The target is glutaredoxin: MSIRRSTSLQCENHSPDFEQETPSATKERIDALVKGNPVLLFMKGNKLFPQCGFSNTAVQILTTYNIDFETVDVLSDEAIRQGVKDYSQWPTIPQLYVAGEFVGGCDIMIEEYQNGNLAETIEKAKADMM

The starting nanobody, numbered sequentially along its chain: QLQLVETGGGLVKPGGSLRLSCVVSGFSITKYIMAWVRQAPGKELEWVSSIVVVLGSTYYEDSVKGRFTISTDNAKNTLYLQMSSLKPEDTAVYYCARMEEGDDGEYFAHWGQGTQVTVSS

Predicted complex (target, then binder):
Amino acid sequence: MSIRRSTSLQCENHSPDFEQETPSATKERIDALVKGNPVLLFMKGNKLFPQCGFSNTAVQILTTYNIDFETVDVLSDEAIRQGVKDYSQWPTIPQLYVAGEFVGGCDIMIEEYQNGNLAETIEKAKADMM
Amino acid sequence: QLQLVETGGGLVKPGGSLRLSCVVSGFSITKYIMAWVRQAPGKELEWVSSIVVVLGSTYYEDSVKGRFTISTDNAKNTLYLQMSSLKPEDTAVYYCARMEEGDDGEYFAHWGQGTQVTVSS
């Protein structure tokens, strides 16, 4: 049995008046975000108002490290939402990037939090910000 | 083989208490978000409570806040739901489940057989 809480709201686009950004332009935007922010989380919602339990969990994990991290709300940018899955070859949101490298989604973040490896990765990224 | 086994249901009078248990084998609950869901007769499945096991963060549906407490015993790989101040409206089959992330939202892919809770005079 599955329980889903989803909105049925459609984006109101006028086809053919709507043109999607090309996949390569989307990849460039994602790459700029990833490389321009030492700790970056693609998520559903934002830090103050995460929109799903996995995104909330990811924010809570990162908050334990007492760091500045940037977020991108994929619910407000459909090109990024689809493009980041291709960029990382990871099918779900959230997605964490540290120092330009993909770390994982929520399940990987939990595992790396438990074993202390995420703390080490974060500490290295903080040091490089100096 | 993944297995979740709920126990602890039964018949209880209004205002009473029950503790549900869910023994998990085949995966470690500490790596997941675990949940209790319920289905009352003739109703849709309803999320009751979740726990981010590694963080200990707990979440509750509004109608059960203050009355129900989700918890774990990680050494036993076991999830609990302590229910108090039970009402007839709490009558349902209760399932424990592992929460999963899909393309369009969260869903429950693995769950047990359920345990019946009946609150009646």

All structures and effects on binding described here come from computation, not from experiment.

## K31L and M99E

Does pairing K31L with M99E weaken or strengthen binding? The binder's Lys31, in CDR1, only grazes target Ile110, Glu111 and Gln114, while its Met99, in CDR3, rests on target Phe54.

The pair strengthens predicted binding, and this variant becomes the parent sequence. Leu31 lies against target Glu111, and Glu99 forms a salt bridge with target Arg5 as other binder residues also meet that N-terminal stretch. Either mutation could be responsible.

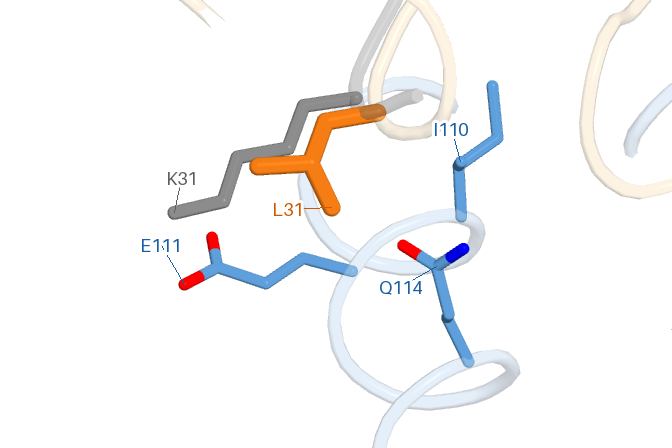
K31L beside target Ile110, Glu111 and Gln114, with the old side chain gray, the new one orange and the target's residues blue. Here and below, any dashes link polar atoms that lie close in one sampled model; only those that persist from model to model count as bonds in the text.

## Y107E and F108I

Would the binder lose its grip with Y107E and F108I? In CDR3, Tyr107 brushes target Ser2, Ile3 and Arg4, and Phe108 leans on target Arg5.

No, its predicted grip tightens, and both mutations are kept. The binder shifts, neither new residue holds a steady contact, and its framework lets go of target Ile3 and Thr7. These contacts don't explain the gain.

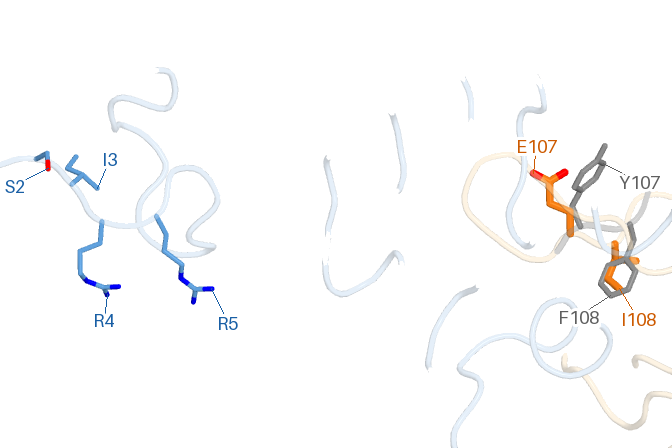
Y107E and F108I near target Ser2, Ile3, Arg4 and Arg5.

## T30N and D104Q

Is T30N with D104Q an improvement? The binder's Thr30, in CDR1, hydrogen-bonds to target Gln114, and its Asp104, in CDR3, forms a salt bridge with target Arg81.

No, it is a large predicted regression. Asn30 preserves the hydrogen bond, but neutral Gln104 loses the salt bridge and merely skims target Lys44. The missing charge is the likelier cause.

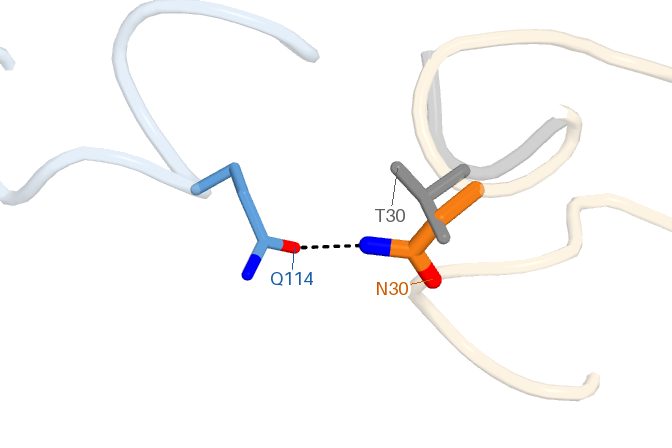
T30N beside target Gln114.

## L31K

Briefly, what does L31K do to binding? It restores the original lysine where the binder's Leu31 sits against target Glu111.

It impairs predicted binding, so leucine stays. Lys31 makes only glancing contact with target Ile110 and Gln114. Despite the acidic neighbor, nonpolar packing seems to be worth more here than a positive charge.

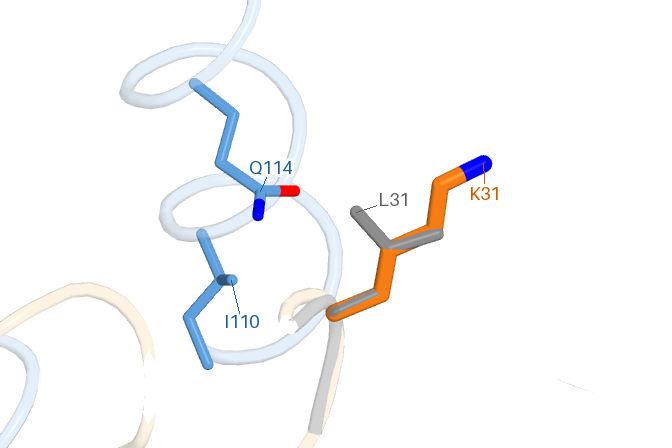
L31K near target Ile110 and Gln114, with the old binder laid onto the new pose.

## L55Y and Y59F

Is binding weaker or stronger with L55Y and Y59F? In CDR2, Leu55 nestles against target Ile61 and Tyr113, and Tyr59 hydrogen-bonds to target Asn56.

It is predicted to be far weaker. The variant has no reliable placement on the target, so there are no new contacts to read. A ring at 55 may crowd the target's helices, and Phe59 lacks tyrosine's hydrogen-bonding hydroxyl.

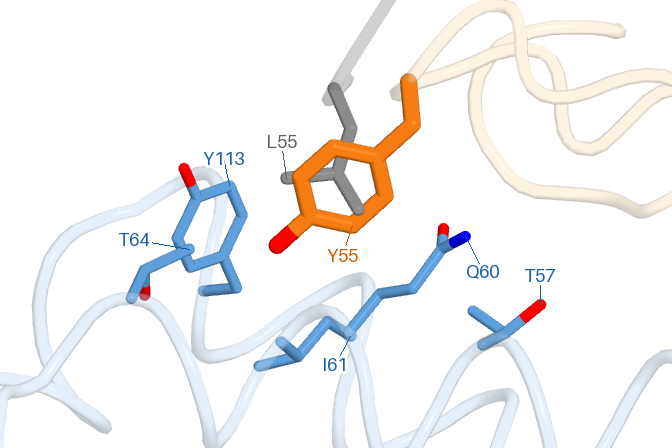
L55Y among target Thr57, Gln60, Ile61, Thr64 and Tyr113.

## L31K and S57T

Would the nanobody bind better or worse after L31K and S57T? Its Leu31 touches target Glu111, while Ser57, in CDR2, currently has no stable partner.

Worse, according to the prediction. Thr57 meets target Gln60 and hydrogen-bonds to it, but Lys31 again gives up the leucine's packing. Whatever the threonine adds apparently fails to cover that loss.

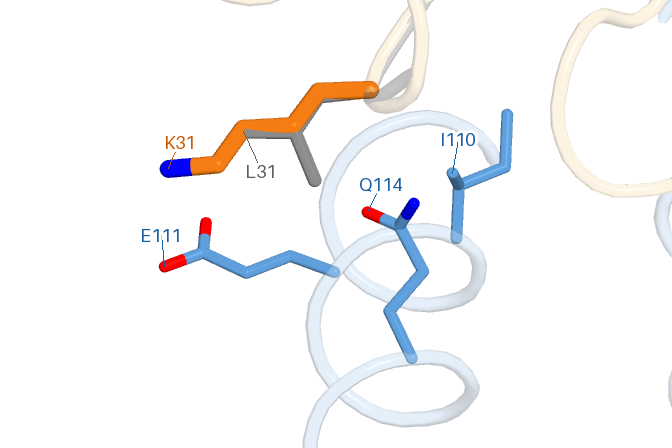
L31K near target Ile110, Glu111 and Gln114, with the old binder laid onto the new pose.

## V52Q

Does V52Q weaken or strengthen binding? The binder's Val52, in CDR2, sits against Thr57 on a target helix.

It sharply weakens predicted binding, leaving no convincing bound arrangement. Glutamine is longer and more polar than valine, and probably fits poorly where a compact nonpolar group meets the helix.

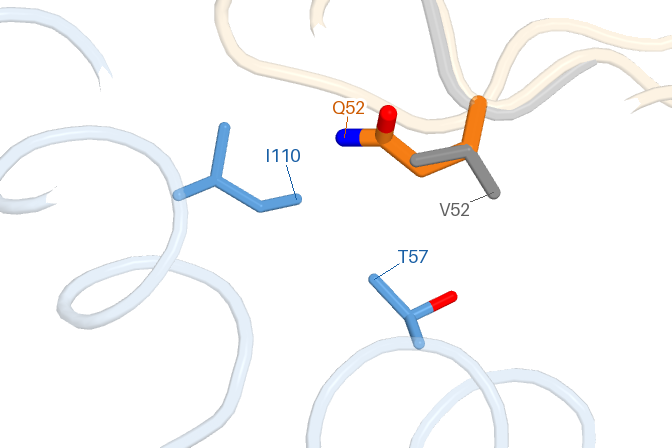
V52Q near target Thr57 and Ile110, with the variant laid onto the earlier pose.

## A109Y

Would A109Y cost the binder its grip? Ala109, in CDR3, has no lasting contact with the target.

No, the modelled grip tightens, and A109Y joins the parent sequence. Tyr109 reaches target Ile3 and hydrogen-bonds to target Arg5. The pose also shifts: binder Asp104 gains a salt bridge to target Lys85, binder Glu101 bonds to the backbone of target Asp107, and binder Glu99 takes over from Glu106 against target Phe54. The benefit may come from the ring's reach or from this resettling.

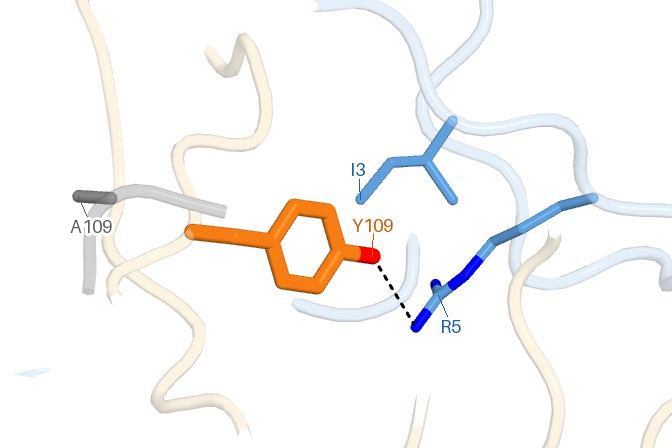
A109Y beside target Ile3 and Arg5, with the old binder laid onto the new pose.

## T30L and E101L

Do T30L and E101L improve binding? The binder's Thr30 hydrogen-bonds to target Gln114. Its Glu101, in CDR3, touches target Phe54, Thr92 and Cys106 and bonds to the backbone of Cys106 and Asp107, close to the latter's negative charge.

No, the prediction is a regression. Leu30 still touches target Gln114, and Leu101 target Phe54 and Thr92, but the hydrogen bonds are gone. Losing them seems to outweigh any relief from charge repulsion.

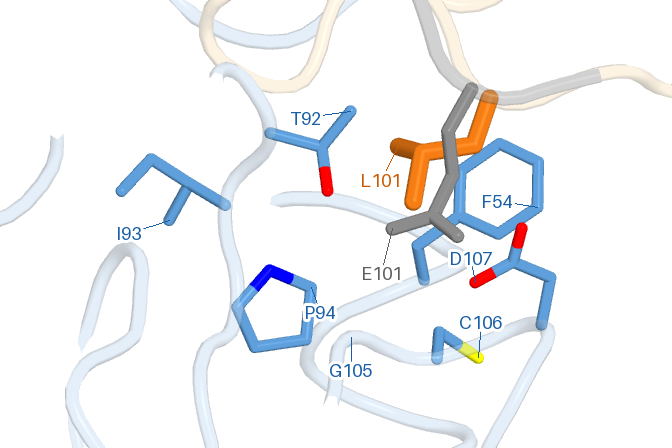
E101L among target residues including Phe54, Thr92, Cys106 and Asp107.

## S57L

In short, how does S57L affect binding? In the current parent sequence, Ser57 hydrogen-bonds to target Gln60.

It has essentially no predicted effect, and serine stays. Leu57 lies across target Thr57 and Gln60, while in the shifted pose binder Tyr59 loses its bond to Gln60. New packing may roughly offset the lost contacts.

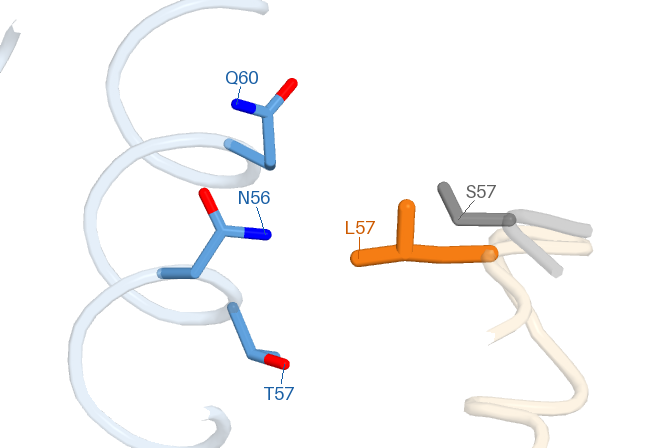
S57L beside target Asn56, Thr57 and Gln60.

## L31M and G105L

Weaker or stronger: the binder with L31M and G105L? Its Leu31 rests on target Glu111, and Gly105, in CDR3, lightly touches a patch including target Lys44, Cys52, Phe54 and Thr92.

Much weaker, by prediction. Met31 contacts target Ile110 and Glu111, but Leu105 finds no steady partner, and the shifted CDR3 loses some packing against target Phe54 and Cys106. Bulk at 105 is a plausible cause, though this pair doesn't isolate it.

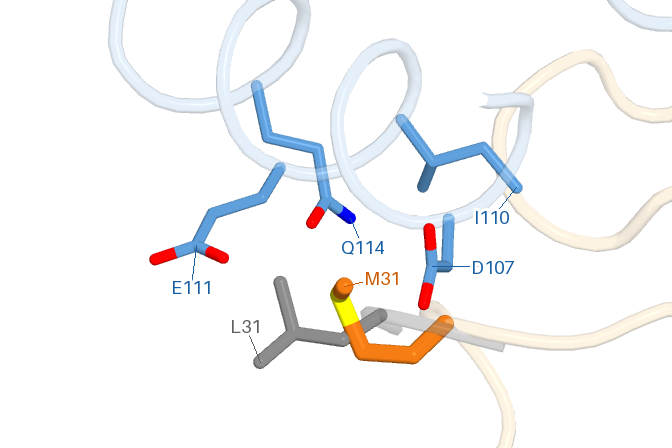
L31M near target Asp107, Ile110, Glu111 and Gln114.

## V54N and Y59L

Would binding be better or worse after V54N and Y59L? In CDR2, Val54 fits against target Ile110, Tyr113 and Gln114. The binder's Tyr59 touches target Leu9 and hydrogen-bonds to Asn56 and Gln60.

Far worse, in the model. Asn54 gains a hydrogen bond to target Gln114 but loses Ile110, and binder Leu59 holds none of the tyrosine's contacts. Both mutations may contribute, one putting a polar group on a largely nonpolar patch and the other removing a hydroxyl.

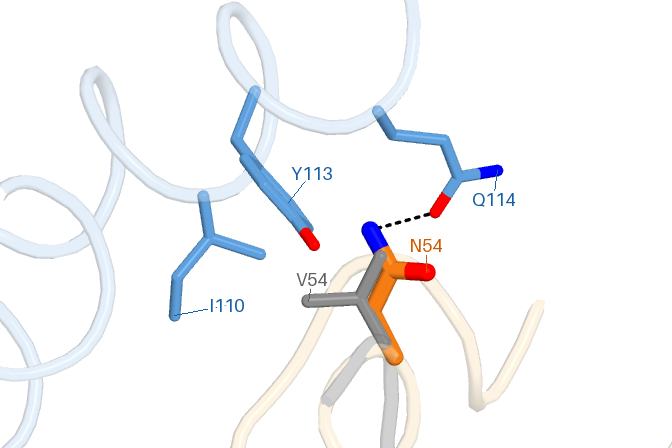
V54N beside target Ile110, Tyr113 and Gln114.

## E100M

Does E100M weaken or strengthen binding? Glu100, in CDR3, only skims target Phe54.

Neither: predicted binding is steady, and the parent sequence is unchanged. Met100 just brushes target Phe54 and Asp107, suggesting that this side chain is too peripheral for its charge to matter much.

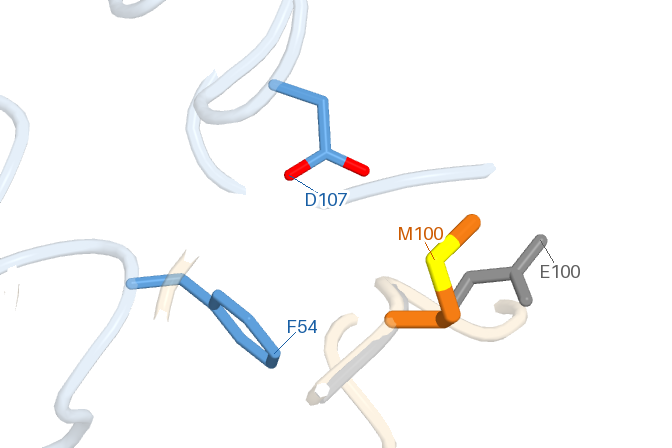
E100M near target Phe54 and Asp107.

## D103Y

Would a D103Y variant lose its hold on the target? Asp103, in CDR3, makes only faint contact with target Pro91.

No, its hold is expected to tighten, and the mutation is carried forward. Tyr103 settles against target Lys85 and Pro91. Its broad ring probably suits the nonpolar surfaces of proline and the lysine's carbon chain.

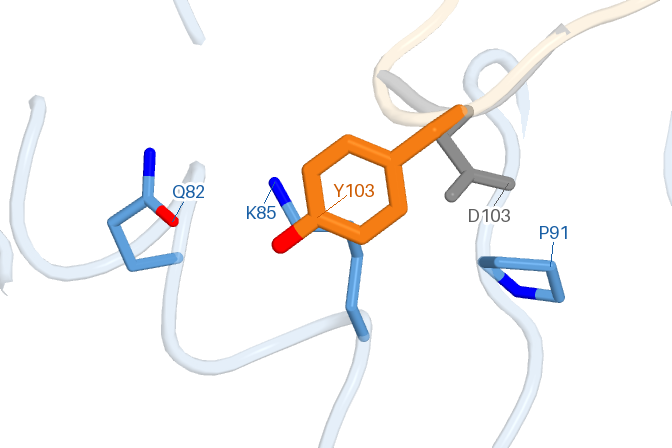
D103Y beside target Gln82, Lys85 and Pro91.

## I33D and L55F

Does I33D with L55F represent an improvement? The binder's Ile33, in CDR1, leans on target Phe54, and its Leu55 on target Gln60 and Tyr113.

No, computed binding falls steeply, and no dependable pose emerges. Aspartate is a poor partner for a hydrophobic ring, and phenylalanine at 55 may be too bulky, like tyrosine. Neither aromatic substitution is tested alone, however.

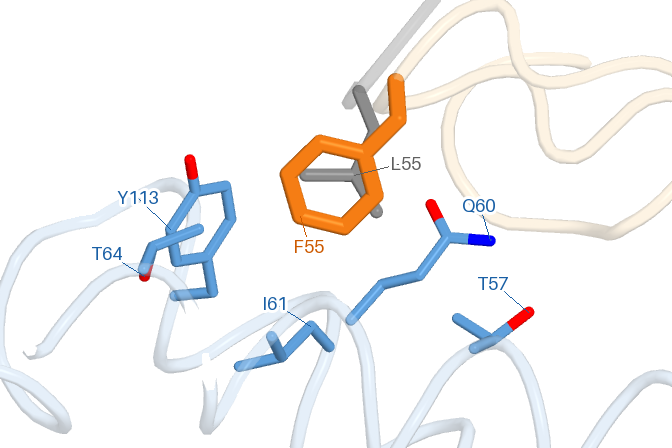
L55F among target Thr57, Gln60, Ile61, Thr64 and Tyr113.

## V54Y and D104Q

What do V54Y and D104Q do to binding? The binder's Val54 contacts target Ile110, Tyr113 and Gln114. Its Asp104 forms salt bridges with target Arg81 and Lys85, and backbone hydrogen bonds with target Lys44 and Pro91.

They severely impair predicted binding, and the binder's placement becomes uncertain. Tyrosine may overfill the valine's site, while glutamine again removes the charge at 104.

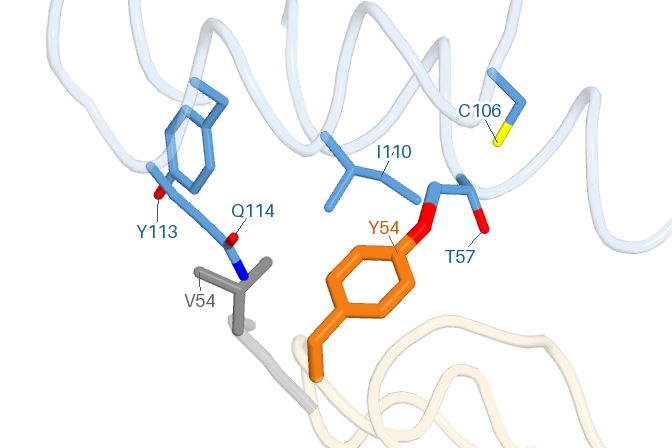
V54Y among target residues including Ile110, Tyr113 and Gln114.

## D104L

Is binding weaker or stronger with D104L alone? It replaces the binder aspartate that pairs with target Arg81 and Lys85.

Far weaker, the prediction says, with no trustworthy pose. Leucine cannot complement those positive charges. Together with both D104Q variants, this points to a need for an acidic side chain here.

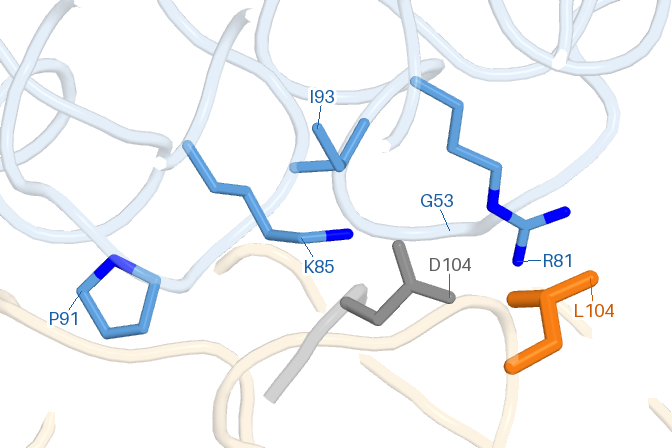
D104L near target Arg81, Lys85 and Pro91, with the variant laid onto the earlier pose.

## G105K

Would the nanobody bind better or worse after G105K? Its Gly105 grazes target Lys44, Cys52, Phe54, Thr92 and Ile93.

Much worse, as modelled. Lys105 finds no stable contact, binder Tyr103 leaves target Lys85, and binder Asp104 loses its backbone bond to target Pro91. As the G105L variant also suggests, the loop probably depends on glycine's small size or backbone flexibility.

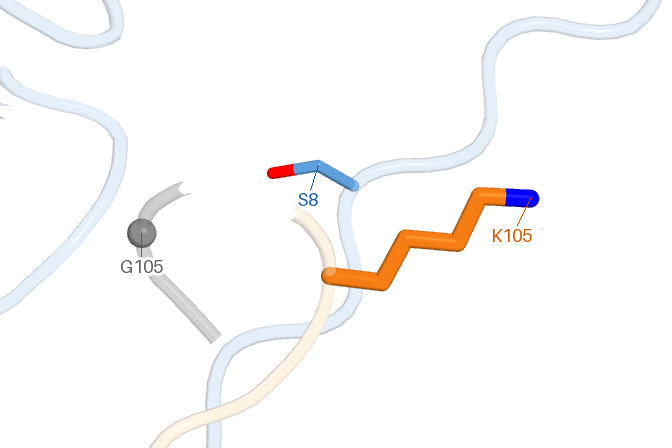
G105K with target Ser8, the old binder laid onto the new pose.

## What glutaredoxin wants from a binder

The best design carries K31L, M99E, D103Y, Y107E, F108I and A109Y, and is predicted to bind far better than the starting nanobody, with a confidently modelled interface.

Its sequence is: QLQLVETGGGLVKPGGSLRLSCVVSGFSITLYIMAWVRQAPGKELEWVSSIVVVLGSTYYEDSVKGRFTISTDNAKNTLYLQMSSLKPEDTAVYYCAREEEGYDGEEIYHWGQGTQVTVSS

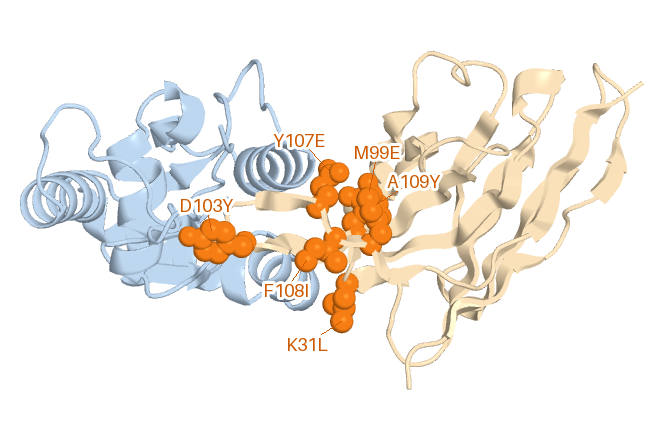
The final complex, with the target pale blue, the binder pale orange and the side chains that differ from the start as orange spheres.

In CDR3, the predictions favor aspartate at 104 facing target Arg81 and Lys85, flanked by tyrosine at 103 against target Pro91 and glycine at 105. Glutamate at 101 appears useful for bonding to the target's backbone. Tyrosine at 109 also helps, although its contacts with the target's N-terminus do not persist in the final model.

In CDR1 and CDR2, they favor aliphatic side chains: leucine at 31 against target Glu111 and valine at 52 against target Thr57. Paired mutations give less direct support for keeping the binder's Ile33, Val54 and Leu55, along with Tyr59 for its hydrogen bonds to target Asn56 and Gln60. Binder positions 57 and 100 look more tolerant.

The predictions argue against removing the charge at 104, adding bulk at 105, or replacing those aliphatic contacts with polar, charged or aromatic groups.